Q: The target is the putative N-acetyltransferase YhbS from Bacillota.

Target sequence: MIIIKIREATLKDLPGIKATVKSAFYREGKHELYNEWEFAERVTQDRGFVKELCLVAVLDEEIVGYILLSKAQIGQKQGLSLGPLAVTKDLQNKGIGKKLVRKGLDIAKSLGYKWVVLLGGDYYLQFGFKPALAHNILLSEDNPENKYVKICFLNETDHEMNGIIRYCDSFYNQNGELL

Starting minibinder sequence: SREAFREVLREVLEVLREALEEGGGSEEVRERARAVLERGEEEGEELSPASLEELALDAALLVAELASPPESNFFEGLRLARPFFRKLAKARAS

A model of the two together, with the target as the first chain:
């Protein structure tokens, strides 16, 4: 019987988190384009880090999944961004990601956050995310990626808001560009 | 220019074909990728500059979707697409 536990990450989990993210995202010959495992350590020092929203999925004492929700702004309104979400390659499509996302959203709601944004495909519609472009919520003006921005309102009321998403500092390079 | 857009389209379609052959993405994404490849290969030399740009952009976004692992968000996949967004912007300005 396979039992998945979801809990807050600790600093001792960092090696397992990095391995999980690398397993999920690494492509041979393109490693300089895939460095989210280095991000997982850096973000723990960010002002926007929320310890309760840094979660791991554990199977047989090994880290097999990871999710981070961290502080974000749209205009003057505070909320969260979701990312990364990673599941170990060999255990993908077995419901681990769904458990991580639902747990993260439940905790975010219990902590009083009003909304969560992300970049992602239709996978996230099942959790209540909706295209954010309809609300004029953007990564940046005229960005083709804007169509992948999705938002989930945690209190079941659509808020009147619009603007450019500002992630926490760890998501930007020296030029102010998203990693 | 039309020729600049055609060049970007050729480049992105090759990357799209490689990404599709690696087996990523949902079946829906793979079907859309196949349709884009077919259109580019069958009609690409005859499309208008606007249609070439649109098709190249669609292809680049599908590369991002195919390169993104299941149960993930798009960070890595979009890194593969962003060079094509820049090339399309340059082609638009020329």

All structures and binding outcomes here are computed, so experiments might show something different.

What happens with the binder edit Arg79 to Met, in helix 4?

A: It is predicted to strengthen binding. Arginine forms a hydrogen bond with target Asn35 and a salt bridge with target Glu36. Methionine gives up both but still rests against target Leu179, suggesting that a nonpolar chain suits this spot better than a charge. Met79 joins the baseline.

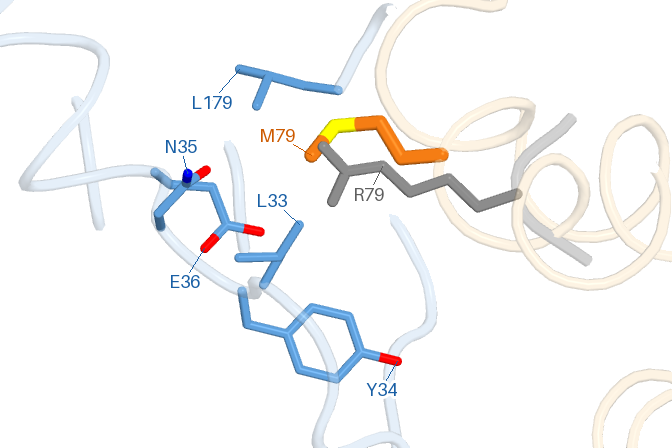
Binder Arg79 to Met, with the old side chain gray, the new one orange and target residues, including Asn35, Glu36 and Leu179, blue. In every panel, a dashed line is a polar contact in that particular model; the description keeps to bonds found in a majority of the models.

Q: What about Glu71 to Asp, in the binder loop before helix 4?

A: Predicted affinity falls, so Glu71 stays. Glutamate lies against target Val87, Gln92, Gly97 and Tyr123 and hydrogen-bonds to the target backbone at Asn93 and Gly97. Aspartate keeps only the Asn93 bond. With the same charge but one less carbon, it probably lacks the reach.

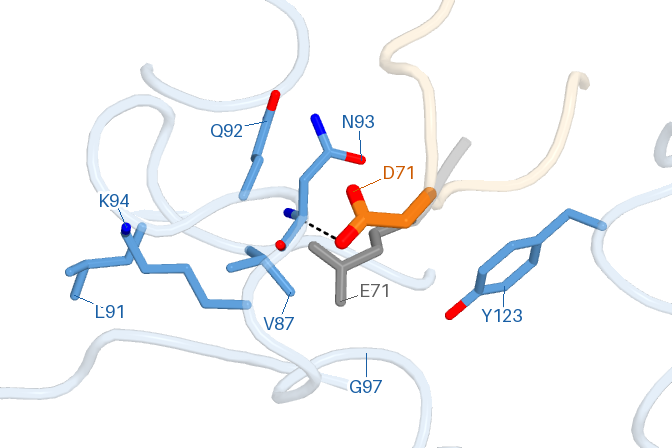
Binder Glu71 to Asp beside target Val87, Asn93, Gly97 and Tyr123.

Q: How do Phe74 to Ile and Phe75 to Tyr fare together, where that loop meets helix 4?

A: This variant underperforms in silico and is dropped. Binder Ile74 keeps most of the old contacts but loses target Gly121. Binder Tyr75 leaves target Phe39, Pro84 and Phe171 for Tyr34 and Leu179, hydrogen-bonding to the latter's backbone. Its hydroxyl may fit poorly in the original nonpolar pocket, though either edit could be responsible.

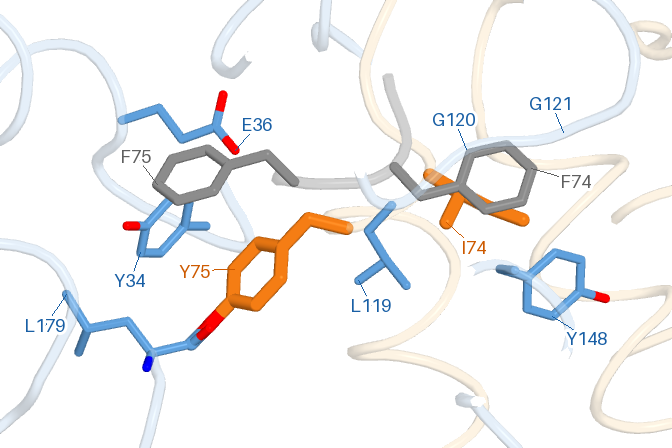
Binder Phe74 to Ile and Phe75 to Tyr near target Tyr34, Leu119, Gly121 and Leu179.

Q: And Ser72 to Val, in the binder loop?

A: It is expected to reduce affinity, and the baseline stands. Serine sits against target Phe25 while its backbone hydrogen-bonds to target Tyr124. Valine loses both and touches target Ala24 instead. Its branched side chain may displace the loop, and a new backbone bond between binder Glu71 and target Val87 apparently does not compensate.

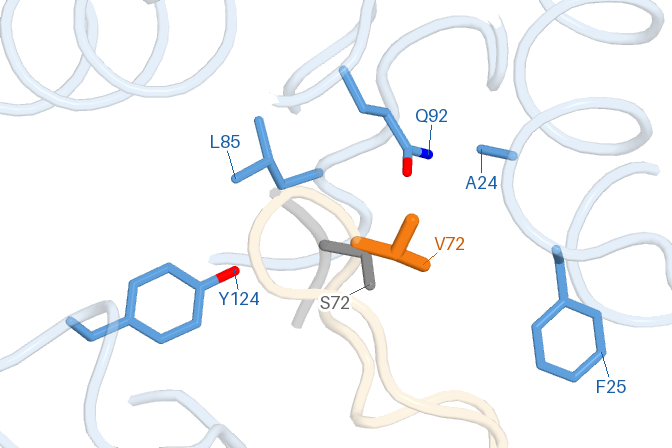
Binder Ser72 to Val with target Ala24, Phe25 and Tyr124.

Q: What does Glu76 to Tyr do, in binder helix 4?

A: Predicted affinity rises. Glutamate touches target Val21 and Phe25 but sits close to the like charge of target Glu36. Tyrosine fits against all three plus target Pro84, and binder Phe75 gains contact with target Gly83. The ring probably both relieves repulsion and fills space. Tyr76 is carried forward.

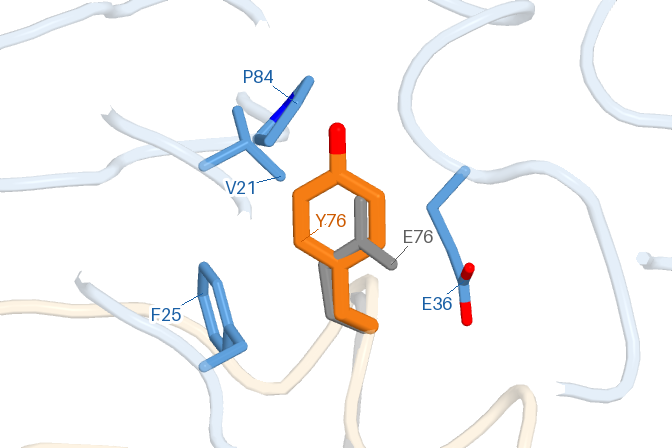
Binder Glu76 to Tyr among target Val21, Phe25, Glu36 and Pro84.

Q: How does the neighbouring edit Phe75 to Val turn out?

A: It is far inferior by the score, so Phe75 remains. The ring nestles among target Phe39, Gly83, Pro84 and Phe171, whereas valine only grazes Gly83. Being nonpolar seems insufficient without the size to fill this pocket.

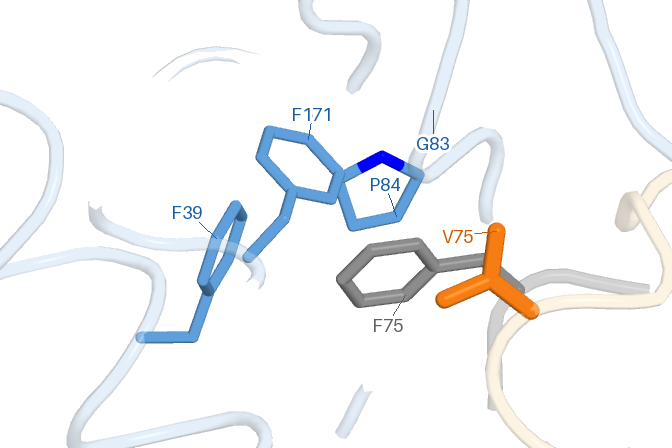
Binder Phe75 to Val with target Phe39, Gly83, Pro84 and Phe171.

Q: What about Glu65 to Gln, in binder helix 3?

A: This edit is predicted to weaken binding and is not kept. Both residues hydrogen-bond to target Tyr148, but only glutamate also lies snugly against it. Binder Leu61, Phe74 and Leu78 lose contact with target Pro144, Gly121 and Tyr148, respectively. A charged acceptor may hold this region together better than an amide.

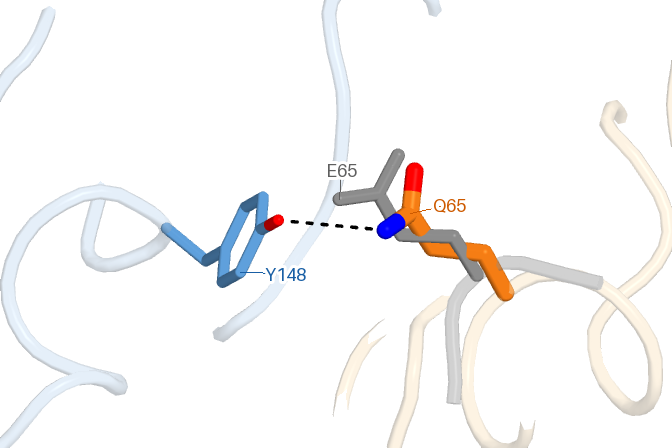
Binder Glu65 to Gln beside target Tyr148.

Q: What comes of pairing Pro70 to Val in the binder loop with Phe85 to Ile in helix 4?

A: The pair outperforms the baseline in silico, and both edits are kept. Proline only brushes target Asn93 and Tyr123, while valine settles against Tyr123. Isoleucine touches target Pro144 and Glu145, as phenylalanine does. Binder Leu61 loses target Pro144, and binder Glu71 loses target Gln92. The firmer contact from valine may help, but neither edit can be credited alone.

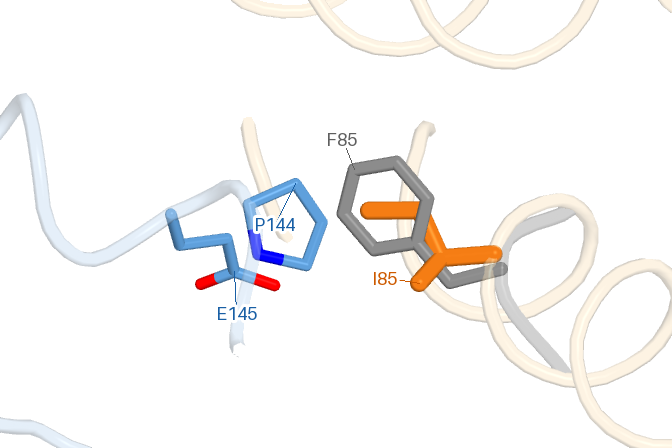
Binder Phe85 to Ile beside target Pro144 and Glu145.

Q: And Leu57 to Val in binder helix 3, with Ser68 to Glu in the loop?

A: The variant is inferior by the score and is set aside. Valine still touches target Pro144, while glutamate trades serine's faint contact with target Phe25 for no stable partner. Binder Leu61 and Glu71 even regain target Pro144 and Gln92, so the contacts do not clearly explain the result.

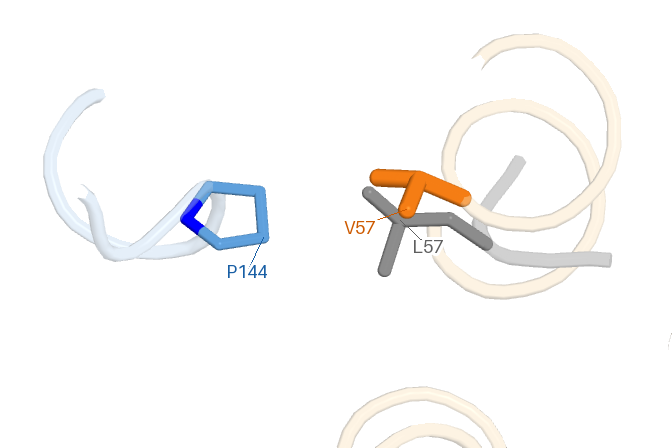
Binder Leu57 to Val beside target Pro144.

Q: What is the effect of Phe74 to Ala in the binder loop?

A: Predicted affinity falls sharply, so Phe74 stays. Alanine retains the backbone hydrogen bond and contact with target Leu119 but loses target Gly120, Gly121 and Tyr148. Binder Leu61 also loses that tyrosine. The surface covered by the ring appears to matter greatly, even with the backbone bond intact.

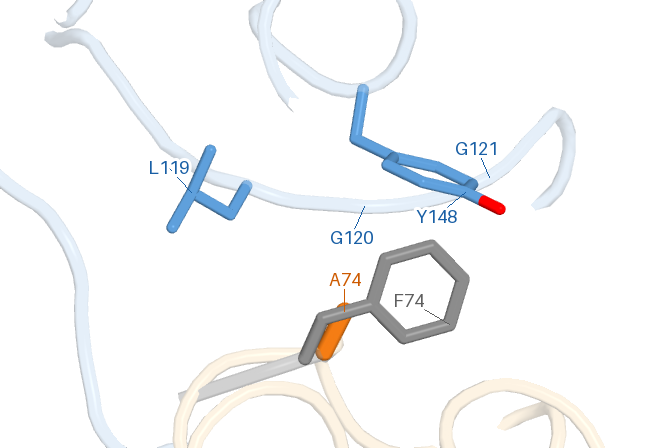
Binder Phe74 to Ala with target Leu119, Gly120, Gly121 and Tyr148.

Q: How does binder Tyr76 to Thr compare?

A: It is expected to reduce affinity greatly and is dropped. Threonine reaches target Phe25 and Glu36 but not Val21 or Pro84, and binder Phe75 loses target Gly83 and Pro84. A large side chain here may both fill its own site and help seat its neighbour.

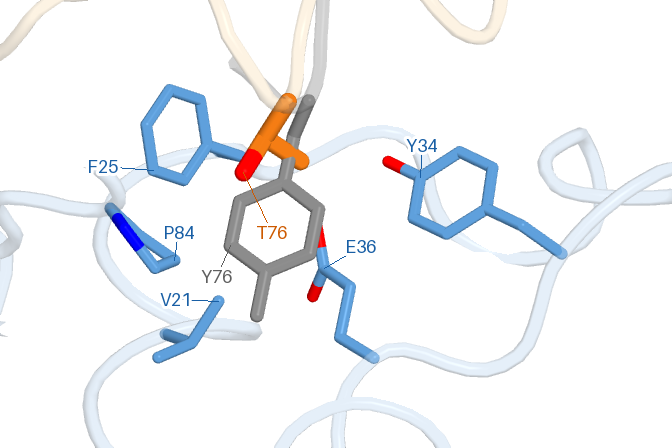
Binder Tyr76 to Thr among target Val21, Phe25, Glu36 and Pro84.

Q: And binder Tyr76 to Phe?

A: Predicted affinity is essentially unchanged, and the baseline keeps tyrosine. Phenylalanine makes the same contacts with target Val21, Phe25, Glu36 and Pro84. This suggests that the ring does the work and the hydroxyl adds little.

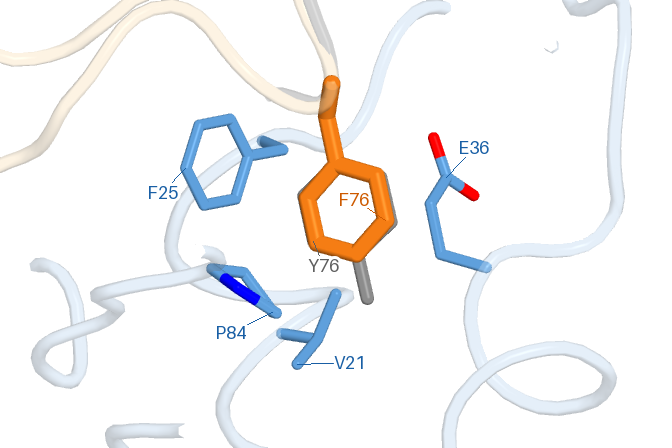
Binder Tyr76 to Phe among target Val21, Phe25, Glu36 and Pro84.

Q: What about Leu61 to His in binder helix 3, together with Tyr76 to Leu?

A: This variant underperforms in silico by a wide margin, and neither edit is kept. Histidine preserves the contact with target Tyr148. Binder Leu76 loses the ring's packing, making only a backbone hydrogen bond to target Glu36, and the salt bridge from binder Glu22 to target Arg27 disappears. That fits a preference for a ring at position 76, though histidine may contribute.

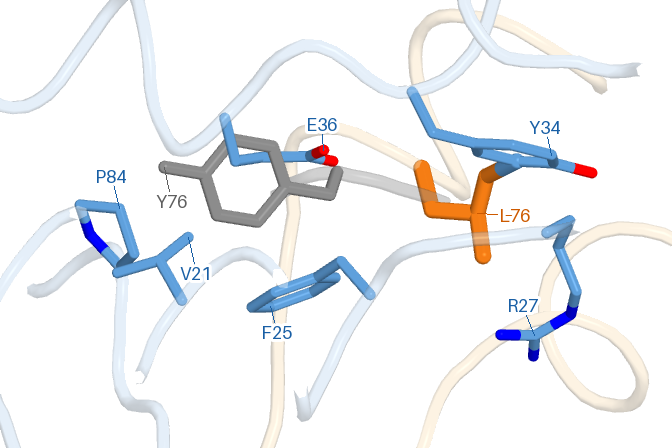
Binder Tyr76 to Leu near target Val21, Phe25, Glu36 and Pro84.

Q: How does binder Ser72 to Val fare on the current baseline?

A: Here it is predicted to weaken binding greatly, so serine stays. Valine touches target Ala24 and Phe25 but lacks the hydrogen bonds to target Tyr124 and the target Leu85 backbone. Binder Pro69 also loses target Phe25 and Gln92, and binder Phe75 loses target Phe39. Both valine variants point to a tight site suited to a small polar residue.

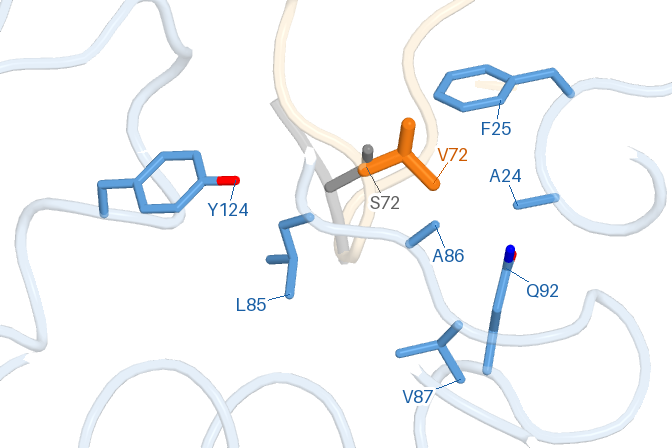
Binder Ser72 to Val with target Ala24, Phe25, Leu85 and Tyr124.

Q: What happens with Pro69 to Tyr in the binder loop and Arg82 to Lys in helix 4?

A: Predicted affinity falls steeply, and the baseline stands. Proline rests on target Phe25 and Gln92, whereas tyrosine finds no lasting contact. Lysine hydrogen-bonds to the target backbone at Leu178 and Leu179 but lacks arginine's salt bridge to target Glu145. Binder Ser72 loses its hydrogen bonds too, hinting that rigid proline shapes the loop, but the edits' effects cannot be separated.

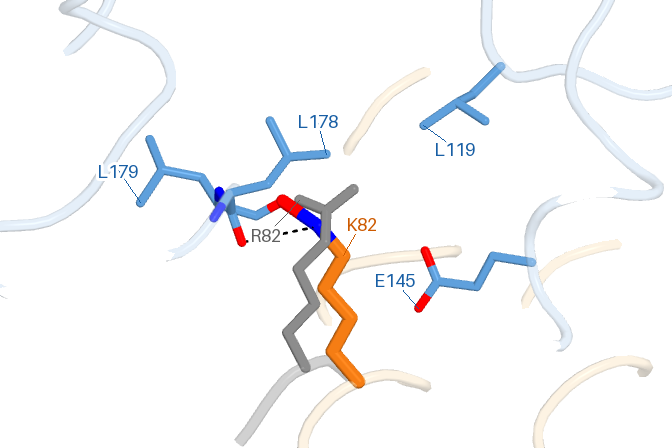
Binder Arg82 to Lys near target Glu145, Leu178 and Leu179.

Q: And Asn73 to Asp in the binder loop, with Phe75 to Asp?

A: The pair is far inferior by the score and is dropped. Binder Asp73 keeps target Pro84 but loses its contact and backbone hydrogen bond with target Tyr124. Binder Asp75 only skims target Gly83 and Leu119, and binder Ser72 loses its bond to target Leu85. A charge probably suits the nonpolar pocket poorly, though both edits may matter.

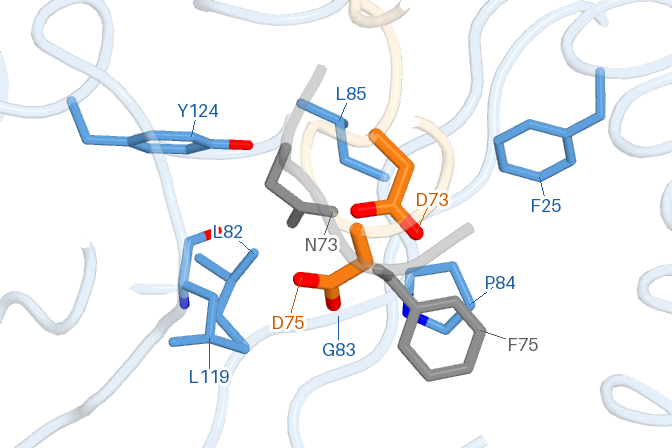
Binder Asn73 to Asp and Phe75 to Asp near target Gly83, Pro84, Leu119 and Tyr124.

Q: Which design is best overall?

A: The one carrying Pro70 to Val, Glu76 to Tyr, Arg79 to Met and Phe85 to Ile. It far outperforms the start in silico, and its interface is predicted with confidence.

Final sequence: SREAFREVLREVLEVLREALEEGGGSEEVRERARAVLERGEEEGEELSPASLEELALDAALLVAELASPVESNFFYGLMLARPFIRKLAKARAS

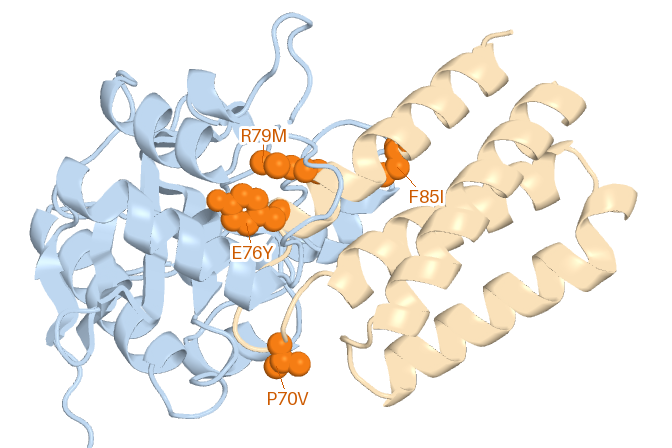
The whole final complex, with the target pale blue, the binder pale orange and side chains that differ from the start as orange spheres.

Q: What does this target want from a binder?

A: The predictions favor an interface centred on the binder's loop and the start of helix 4, with aromatic rings at positions 74 to 76. Binder Phe74 covers target Leu119 to Gly121 and Tyr148, and binder Phe75 fills the pocket at target Phe39 and Phe171. Either Tyr or Phe at 76 fits against target Val21, Phe25, Glu36 and Pro84.

Around these, they favor small polar Ser72, long acidic Glu71, Glu65 and nonpolar Met79 on the binder. Support for binder Pro69, Val70, Asn73, Arg82 and Ile85 comes only from paired edits.

They disfavor replacing any of the three rings with a small residue, putting valine at 72, shortening the acid at 71, neutralizing 65, or placing a negative charge at 76 beside target Glu36.